Fitting an antibody to a glutaredoxin family protein

An arginine ends in a positive charge, but its stalk and flat face can also pack against nonpolar groups. A binding partner must accommodate both properties. The site considered here, on a glutaredoxin family protein from a Deltaproteobacteria bacterium, mixes arginines with glutamates, hydrophobic side chains and exposed backbone.

The target sequence is: MMHAAPVLLYTRTGCPYCAAMRAELAARGVAVREVNLTEHPEAVAELLKVTRGRRIVPVVVGGGRIEIAPEGGSSF

The starting antibody Fv, with heavy and light variable domains, is: VH: QVHLVQSGAEVKEPGSSVTVSCKASGGTLSSHPVSWVRQAPGQGLEWMGGILPILGTATSAQRFQGRVTFTADESTTTVYMDLSSLRSDDTAVYYCAREFLEDDEEKKTLTSVGFDSWGQGTLVTVSS VL: EIVMTQSPATLSLSSGERATLSCRASRSIRKKLAWYQQKPGQAPRLLIYDASKRMTGFSARFAGSGSGTEFTLTISSLQSEDSAIYYCQQDYQLNALTFGQGTKVEIK

Structure prediction before any mutation:
């Protein structure tokens, strides 16, 4: 059975932009795999490679696509 | 400017596999998403999926899941597309394409908005 | 998946005329639409992104517009170098990008 692979969604606990992006991706019909940086601080180094040093969430990575805080974000 | 150079044309038997490489010259691909798009003779463009080389994360289009794999070398100057279980309707020109990232300094955003650099294409012919 | 439908299939016009190409999405994609130009034997070139933002290297004769489900590419004064196939592409679904089937523009 063929299903589109989920995108990565980087978030932090208490981030209202992250909650909004989660809802937006659901509205788009895009399944997500969330990486919560509050729960997984080791993933911050990985995120900074993607964002070219920007310390901001949400960040969406779809393998062939990136969206960094497209409707605004929370700095950390 | 990054230029994308792909490996040469291939003729393959049905049921076999092919690997197409895509090498960046004048830079790396590490922080730029790279997609693969194919075009059968006389047909339109079909997105196959892509990879973000710095993370090694890949997404395959639904119709190719289980048959296609995207990888990048350690230096992230070359990405690869491996397509298995080839059949005659896989005959196409295969392109690699790098994402254009729009940087909006006021909004502090960086967003993929389209494919601005394309390889020259690799014809893969699957004999019938 | 989001189906992108282009019309007409072929657009044959005289040099200097205004070309209008249409692209329809099967559901709203807001402004997440790109246009590509492809000439014979060449890879596509990114022409327009976010529905209306023109890439450097393309003449101001090219203009994109639209949002939601209906989008238009206009070439205000068609020139011989504009003969190509034009594709629209949605990037609203990041993990399921789709292209329209293309509109061939040719000079009579």
């Amino acid at each position: 059975m063929m299903h589109a692979a989920p995108v990565l969604l980087y978030t932090r606990t208490g981030c209202p932009y992250c909650a909004a992006m989660r809802a937006e991706l659901a509205a788009r019909g895009v399944a997500v795999r969330e990486v919560n940086l509050t729960e997984h601080p080791e993933a911050v180094a990985e995120l900074l490679k993607v964002t070219r040093g920007r310390r901001i969430v949400p960040v969406v990575v779809g393998g062939g696509r990136i969206e960094i805080a497209p409707e605004g974000g929370s700095s950390f | 400017q990054v230029h994308l150079v792909q490996s040469g044309a291939e003729v393959k038997e049905p049921g076999s596999s092919v690997t197409v490489s895509c090498k960046a010259s004048g830079g790396t691909l590490s922080s730029h998403p790279v997609s693969w798009v194919r075009q059968a003779p006389g047909q339109g463009l079909e997105w196959m999926g892509g990879i973000l080389p710095i993370l090694g994360t890949a997404t395959s289009a639904q119709r190719f899941q289980g048959r296609v794999t995207f990888t990048a070398d350690e230096s992230t100057t070359t990405v690869y597309m491996d397509l298995s279980s080839l059949r005659s309707d896989d005959t196409a020109v295969y392109y690699c394409a790098r994402e254009f990232l729009e940087d909006d300094e006021e909004k502090k955003t960086l967003t993929s908005v389209g494919f601005d650099s394309w390889g020259q294409g690799t014809l893969v012919t699957v004999s019938s | 998946e989001i189906v992108m439908t282009q019309s007409p299939a072929t657009l044959s016009l005289s040099s200097g005329e205004r070309a209008t190409l249409s692209c329809r999405a099967s559901r709203s994609i807001r402004k997440k639409l790109a246009w590509y130009q492809q000439k014979p034997g060449q890879a596509p070139r990114l022409l327009i992104y976010d529905a209306s933002k023109r890439m450097t290297g393309f003449s101001a004769r090219f203009a994109g517009s639209g949002s939601g489900t209906e989008f238009t590419l206009t070439i205000s004064s068609l020139q011989s170098e504009d003969s190509a196939i034009y594709y629209c592409q949605q990037d609203y679904q990041l993990n399921a990008l789709t292209f329209g089937q293309g509109t061939k523009v040719e000079i009579k």

Numbering is sequential along each chain. Antibody residues are marked heavy or light, and all others belong to the target. Every structure and outcome below is a computed prediction, untested by experiment.

The first variant combines heavy L55R and heavy K108L. The original leucine rests against target Glu46 and Val50, while the lysine only grazes Arg54, Ile56 and Ile68. Computed binding goes down, and the starting design stays. Heavy Arg55 pairs with Glu46 but leaves Val50 and approaches the like charge of Arg33, while heavy Leu108 meets Ile56. Repulsion and lost packing may outweigh the salt bridge, although neither replacement is tested alone.

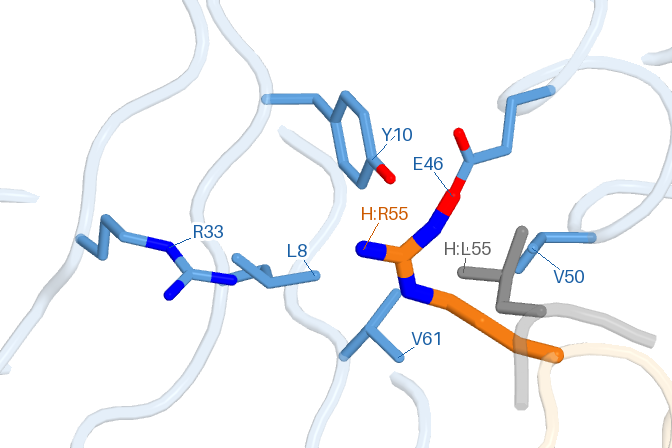
Heavy L55R near target Arg33, Glu46 and Val50, with the old side chain gray, the new one orange and target residues blue. Each close-up shows one of several predicted models, with close polar atoms joined by dashes; the discussion ignores those that don't recur across predictions.

Heavy S31N replaces a serine in faint contact with Lys49, Arg52 and Ile66. Predicted binding is essentially unchanged, so the serine stays. The asparagine hydrogen bonds to the Lys49 backbone and lies against Arg52, perhaps only repaying the cost of taking its amide out of water.

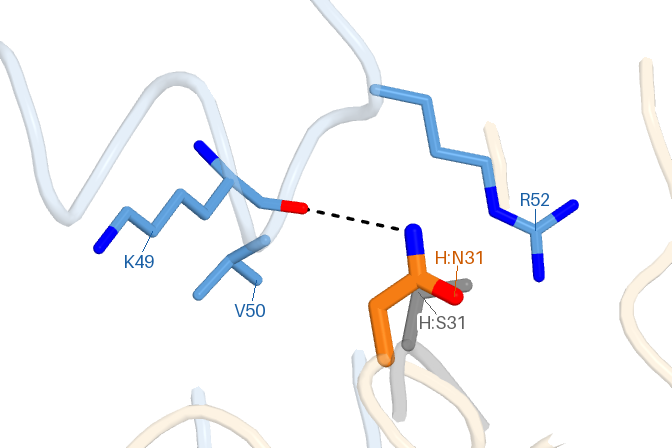
Heavy S31N beside target Lys49, Val50 and Arg52.

Heavy S31N is next paired with light L94P, which replaces a leucine touching Arg65 and Glu67. The calculation favors this variant, and both replacements are carried forward. Heavy Asn31 now also hydrogen bonds to Arg52, light Pro94 keeps contact with Arg65, and light Arg30 gains a salt bridge to Glu71. Since the asparagine alone makes little difference, the proline probably contributes in this setting, perhaps by adjusting its loop.

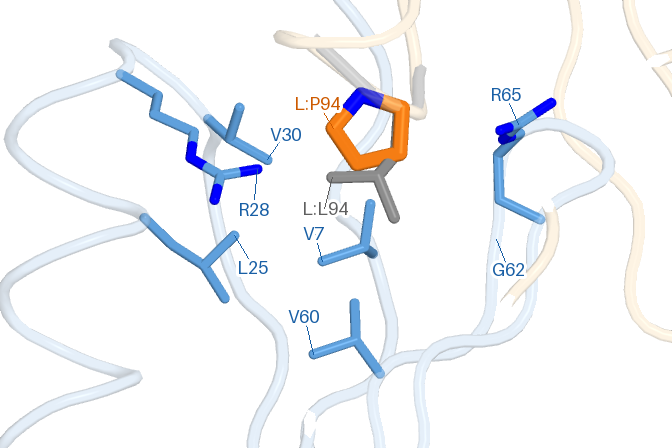
Light L94P among target Val7, Val30 and Arg65.

Light K32Y changes a lysine that sits near the positive charge of target Arg28. Computed binding goes up, making this the best design so far. The tyrosine lies against Arg28 and Arg65 and hydrogen bonds to Arg28 and Glu67. Exchanging repulsion for aromatic packing likely explains the gain, even though heavy Glu99 loses its salt bridge to Arg65.

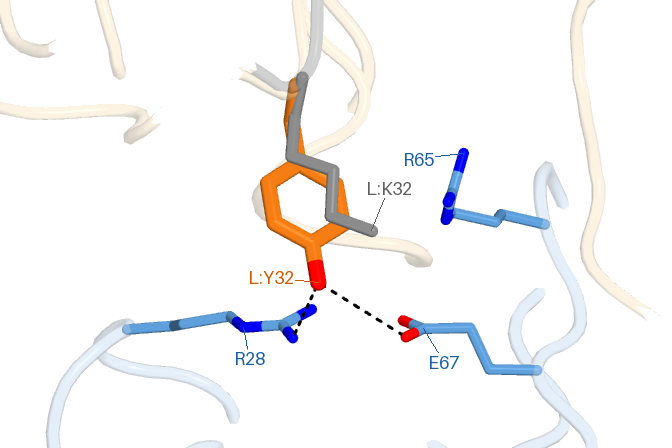
Light K32Y with target Arg28, Arg65 and Glu67.

Heavy K108G removes a side chain in the third heavy loop that only brushes Arg54. The calculation has no clear preference, and the lysine is retained. Glycine makes similarly marginal contact with Arg54 and Ile56, suggesting that this side chain contributes little.

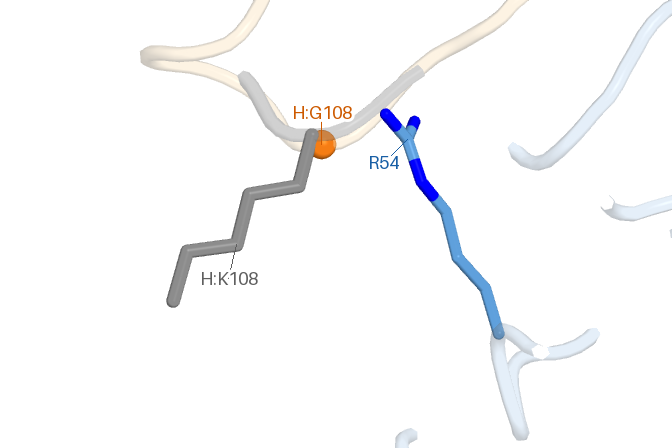
Heavy K108G near target Arg54.

In the same loop, heavy L110M replaces a leucine nestled against Arg52, Arg54 and Ile68. Computed binding holds steady, so leucine stays. Methionine still covers Arg52 and Ile68 and forms a main-chain hydrogen bond with Ile68, apparently doing much the same job.

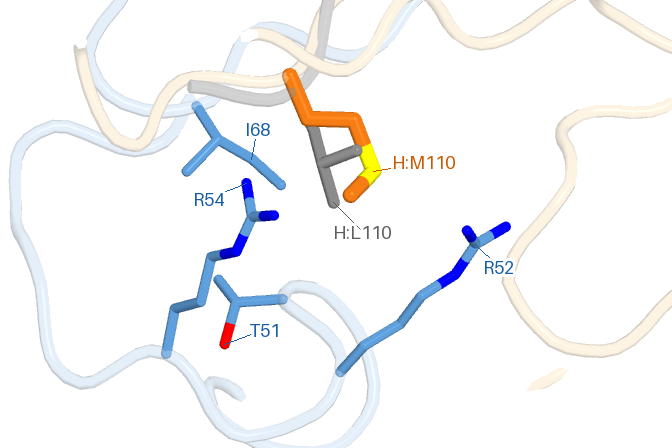
Heavy L110M among target Arg52, Arg54 and Ile68.

Heavy I54W and light P94Y are introduced together. The isoleucine touches Lys49, while the proline now contacts Val7, Val30 and the backbone of Gly63 and Gly64. The result is a far poorer predicted binder and is set aside. Heavy Trp54 moves to Ile66, and light Tyr94 reaches Leu25, Arg28, Val60, Arg65 and Glu67. Heavy Asn31 and heavy His32 both lose hydrogen bonds to Arg52. Either large ring, or both, may push the partners out of register.

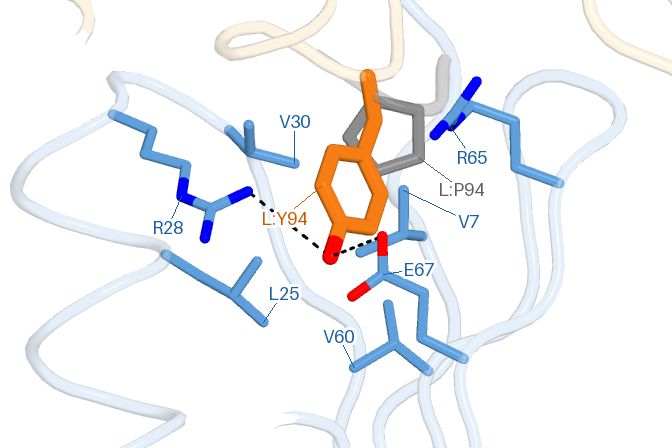
Light P94Y with target Leu25, Arg28, Val60, Arg65 and Glu67.

Another variant joins heavy G50L to light D91E. The glycine scarcely reaches target Gly63, and the aspartate forms a salt bridge with Arg65. Computed binding falls sharply, and neither replacement is kept. Light Glu91 preserves the bridge and heavy Leu50 presses on Gly63 and Gly64, but heavy Leu52 loses Val50 and Val61. Crowding is a plausible cause, though it cannot be assigned to one replacement.

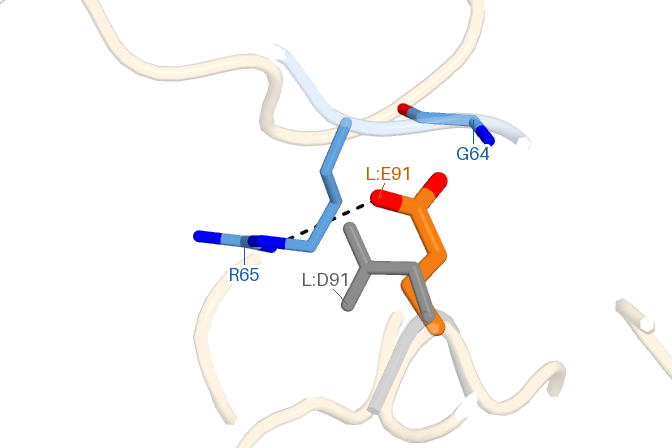
Light D91E beside target Gly64 and Arg65.

Light Y92Q replaces a tyrosine that lies against Arg28 and hydrogen bonds to it through its own backbone. The variant is disfavored by the calculation, so tyrosine remains. Glutamine keeps both kinds of contact, but light Arg27 loses interactions with Ala27 and Arg28. A broad ring may support the target arginine and its surroundings better than a flexible amide does.

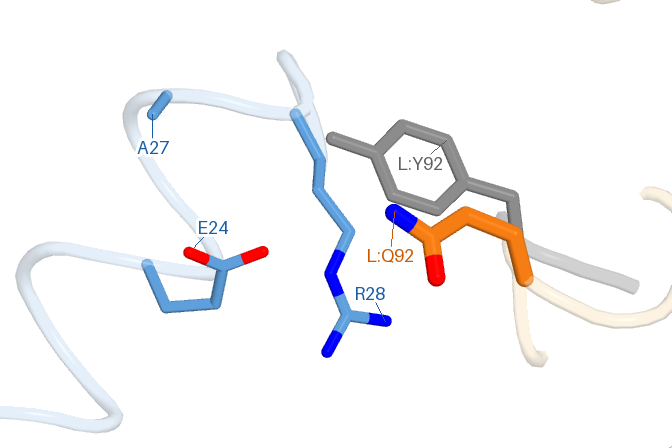
Light Y92Q near target Glu24, Ala27 and Arg28.

Light N95R alters an asparagine that touches Val7 and hydrogen bonds to the Ala5 backbone. The calculation strongly disfavors it, and it is dropped. Arginine retains these contacts and adds Pro6, yet heavy Gln62 loses Met2 and heavy Thr59 loses its bond to Gly63. The long, charged side chain may fit awkwardly here, but the contacts do not fully explain so large a decline.

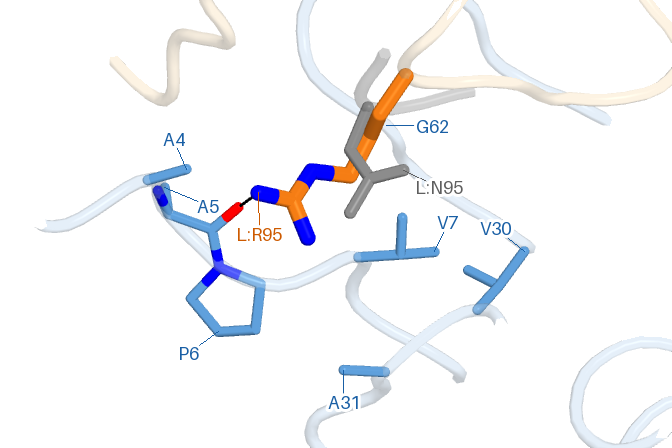
Light N95R beside target Ala5, Pro6 and Val7.

Heavy I51S comes with light R30G. The isoleucine hardly meets Gly63, whereas the arginine bridges to Glu24 and Glu71 while lying close to Arg28. Predicted binding is about the same, and the pair is not adopted. Heavy Ser51 makes a backbone hydrogen bond with Gly63, and light Gly30 has no lasting target contact. The lost salt bridges may be worth little beside a like charge, or the replacements may offset each other.

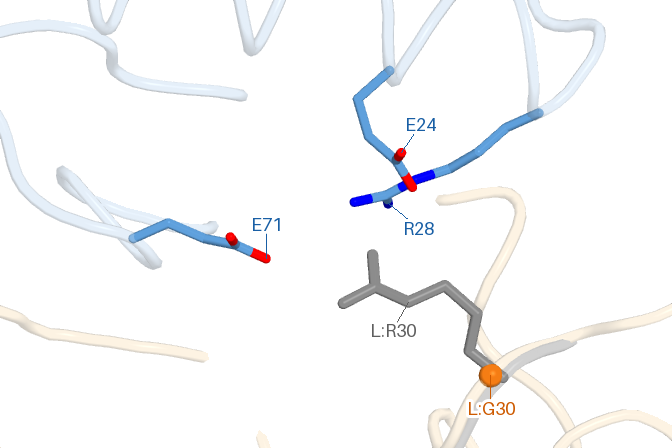
Light R30G with target Glu24, Arg28 and Glu71.

Heavy L110M returns alongside light P94L. The heavy leucine contacts Arg52, Arg54 and Ile68, and the light proline contacts Val7, Val30, Gly63 and Gly64. Computed binding hardly moves, leaving the best design so far in place. Heavy Met110 holds Ile68, while light Leu94 meets Val60, Arg65 and Glu67. Proline thus appears dispensable in this background, and its earlier benefit may depend on the surrounding residues.

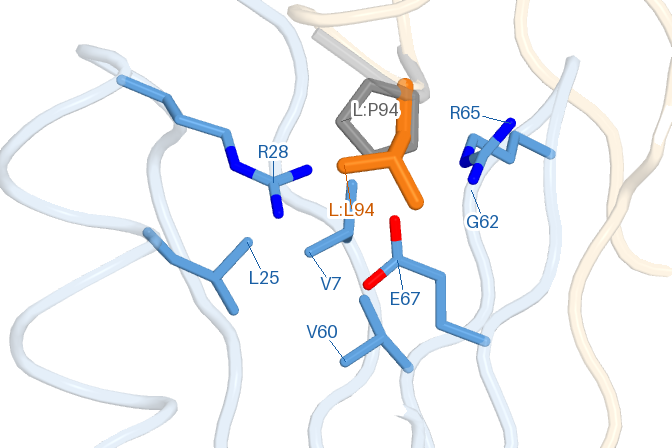
Light P94L among target Val7, Val60, Arg65 and Glu67.

Heavy T59K and heavy L110Y replace the threonine bonded to the Gly63 backbone and the leucine against Arg52, Arg54 and Ile68. This is a comparable predicted binder and is not carried forward. Heavy Lys59 reaches the Pro6 backbone, and heavy Tyr110 hydrogen bonds to Arg52 while still covering Ile68. That shared Ile68 contact may explain why leucine, methionine and tyrosine all serve.

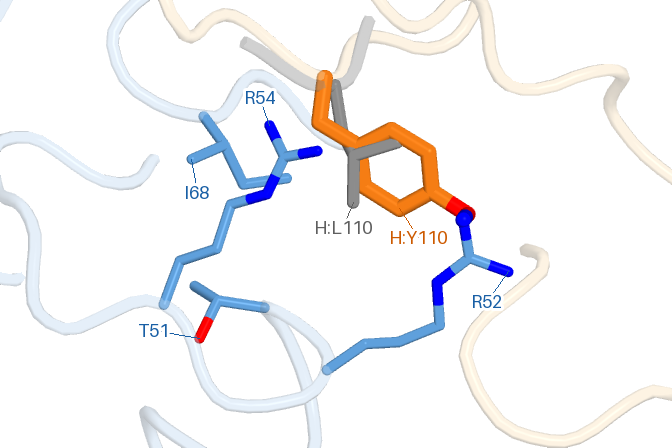
Heavy L110Y beside target Arg52, Arg54 and Ile68.

Heavy T109S takes a methyl group from a threonine that skims Ile68 and Ala69. The variant is a better predicted binder and becomes the best design so far. Serine settles against Pro70, and heavy Thr111 gains contact with Glu67, although light Tyr32 loses its bond to that glutamate. The smaller side chain may let the loop lie closer to the target.

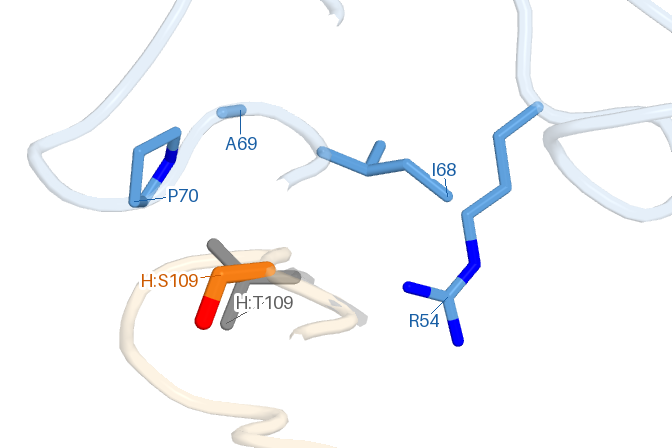
Heavy T109S near target Ile68, Ala69 and Pro70.

Light Y32R is combined with light N95G. The tyrosine engages Arg28 and Arg65, and the asparagine engages Ala5 and Val7. Computed binding goes down, so both are left as they were. Light Arg32 pairs with Glu67 but brings positive charge near both target arginines, while light Gly95 trades the asparagine's contacts for a backbone bond to Gly63. Renewed repulsion would fit the earlier result with lysine, though either replacement could be responsible.

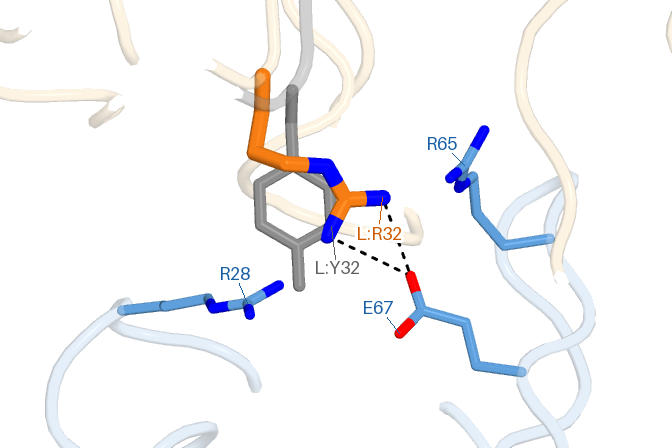
Light Y32R with target Arg28, Arg65 and Glu67.

The best design overall carries heavy S31N, heavy T109S, light K32Y and light L94P. It is a far better predicted binder than the start, and its interface is modelled with confidence.

Its sequence is: VH: QVHLVQSGAEVKEPGSSVTVSCKASGGTLSNHPVSWVRQAPGQGLEWMGGILPILGTATSAQRFQGRVTFTADESTTTVYMDLSSLRSDDTAVYYCAREFLEDDEEKKSLTSVGFDSWGQGTLVTVSS VL: EIVMTQSPATLSLSSGERATLSCRASRSIRKYLAWYQQKPGQAPRLLIYDASKRMTGFSARFAGSGSGTEFTLTISSLQSEDSAIYYCQQDYQPNALTFGQGTKVEIK

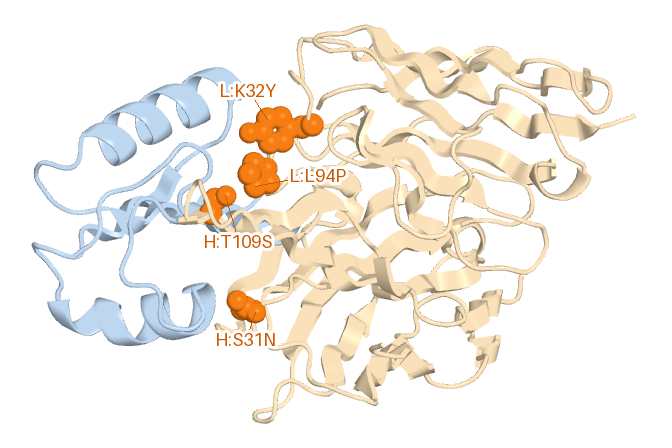
The final complex, with the target pale blue, the antibody pale orange and side chains that differ from the start as orange spheres.

Around target Arg28 and Arg65, the predictions favor neutral aromatic rings at light 32 and 92, with a short acidic side chain retained at light 91. They favor asparagine at light 95, beside Ala5 and Val7, and accept proline or leucine at light 94. Along the target strand from Arg65 to Ile68, heavy Ser112 and heavy Leu110 supply backbone hydrogen bonds. Heavy 110 accepts several large side chains that cover Ile68, while serine is preferred to threonine at heavy 109. Aliphatic residues at heavy 52, 54 and 55 cover the Val50 patch, and polar residues at heavy 31 and 32 engage Arg52.

The predictions argue against positive charge at light 32 or 95, and possibly at heavy 55. Added bulk at heavy 50 and 54 or light 91 and 94 is also suspect, though tested only in pairs. On this surface, a new salt bridge or hydrogen bond does not by itself raise computed binding, and the favored side chains are those that also suit the neighboring charges and the available space.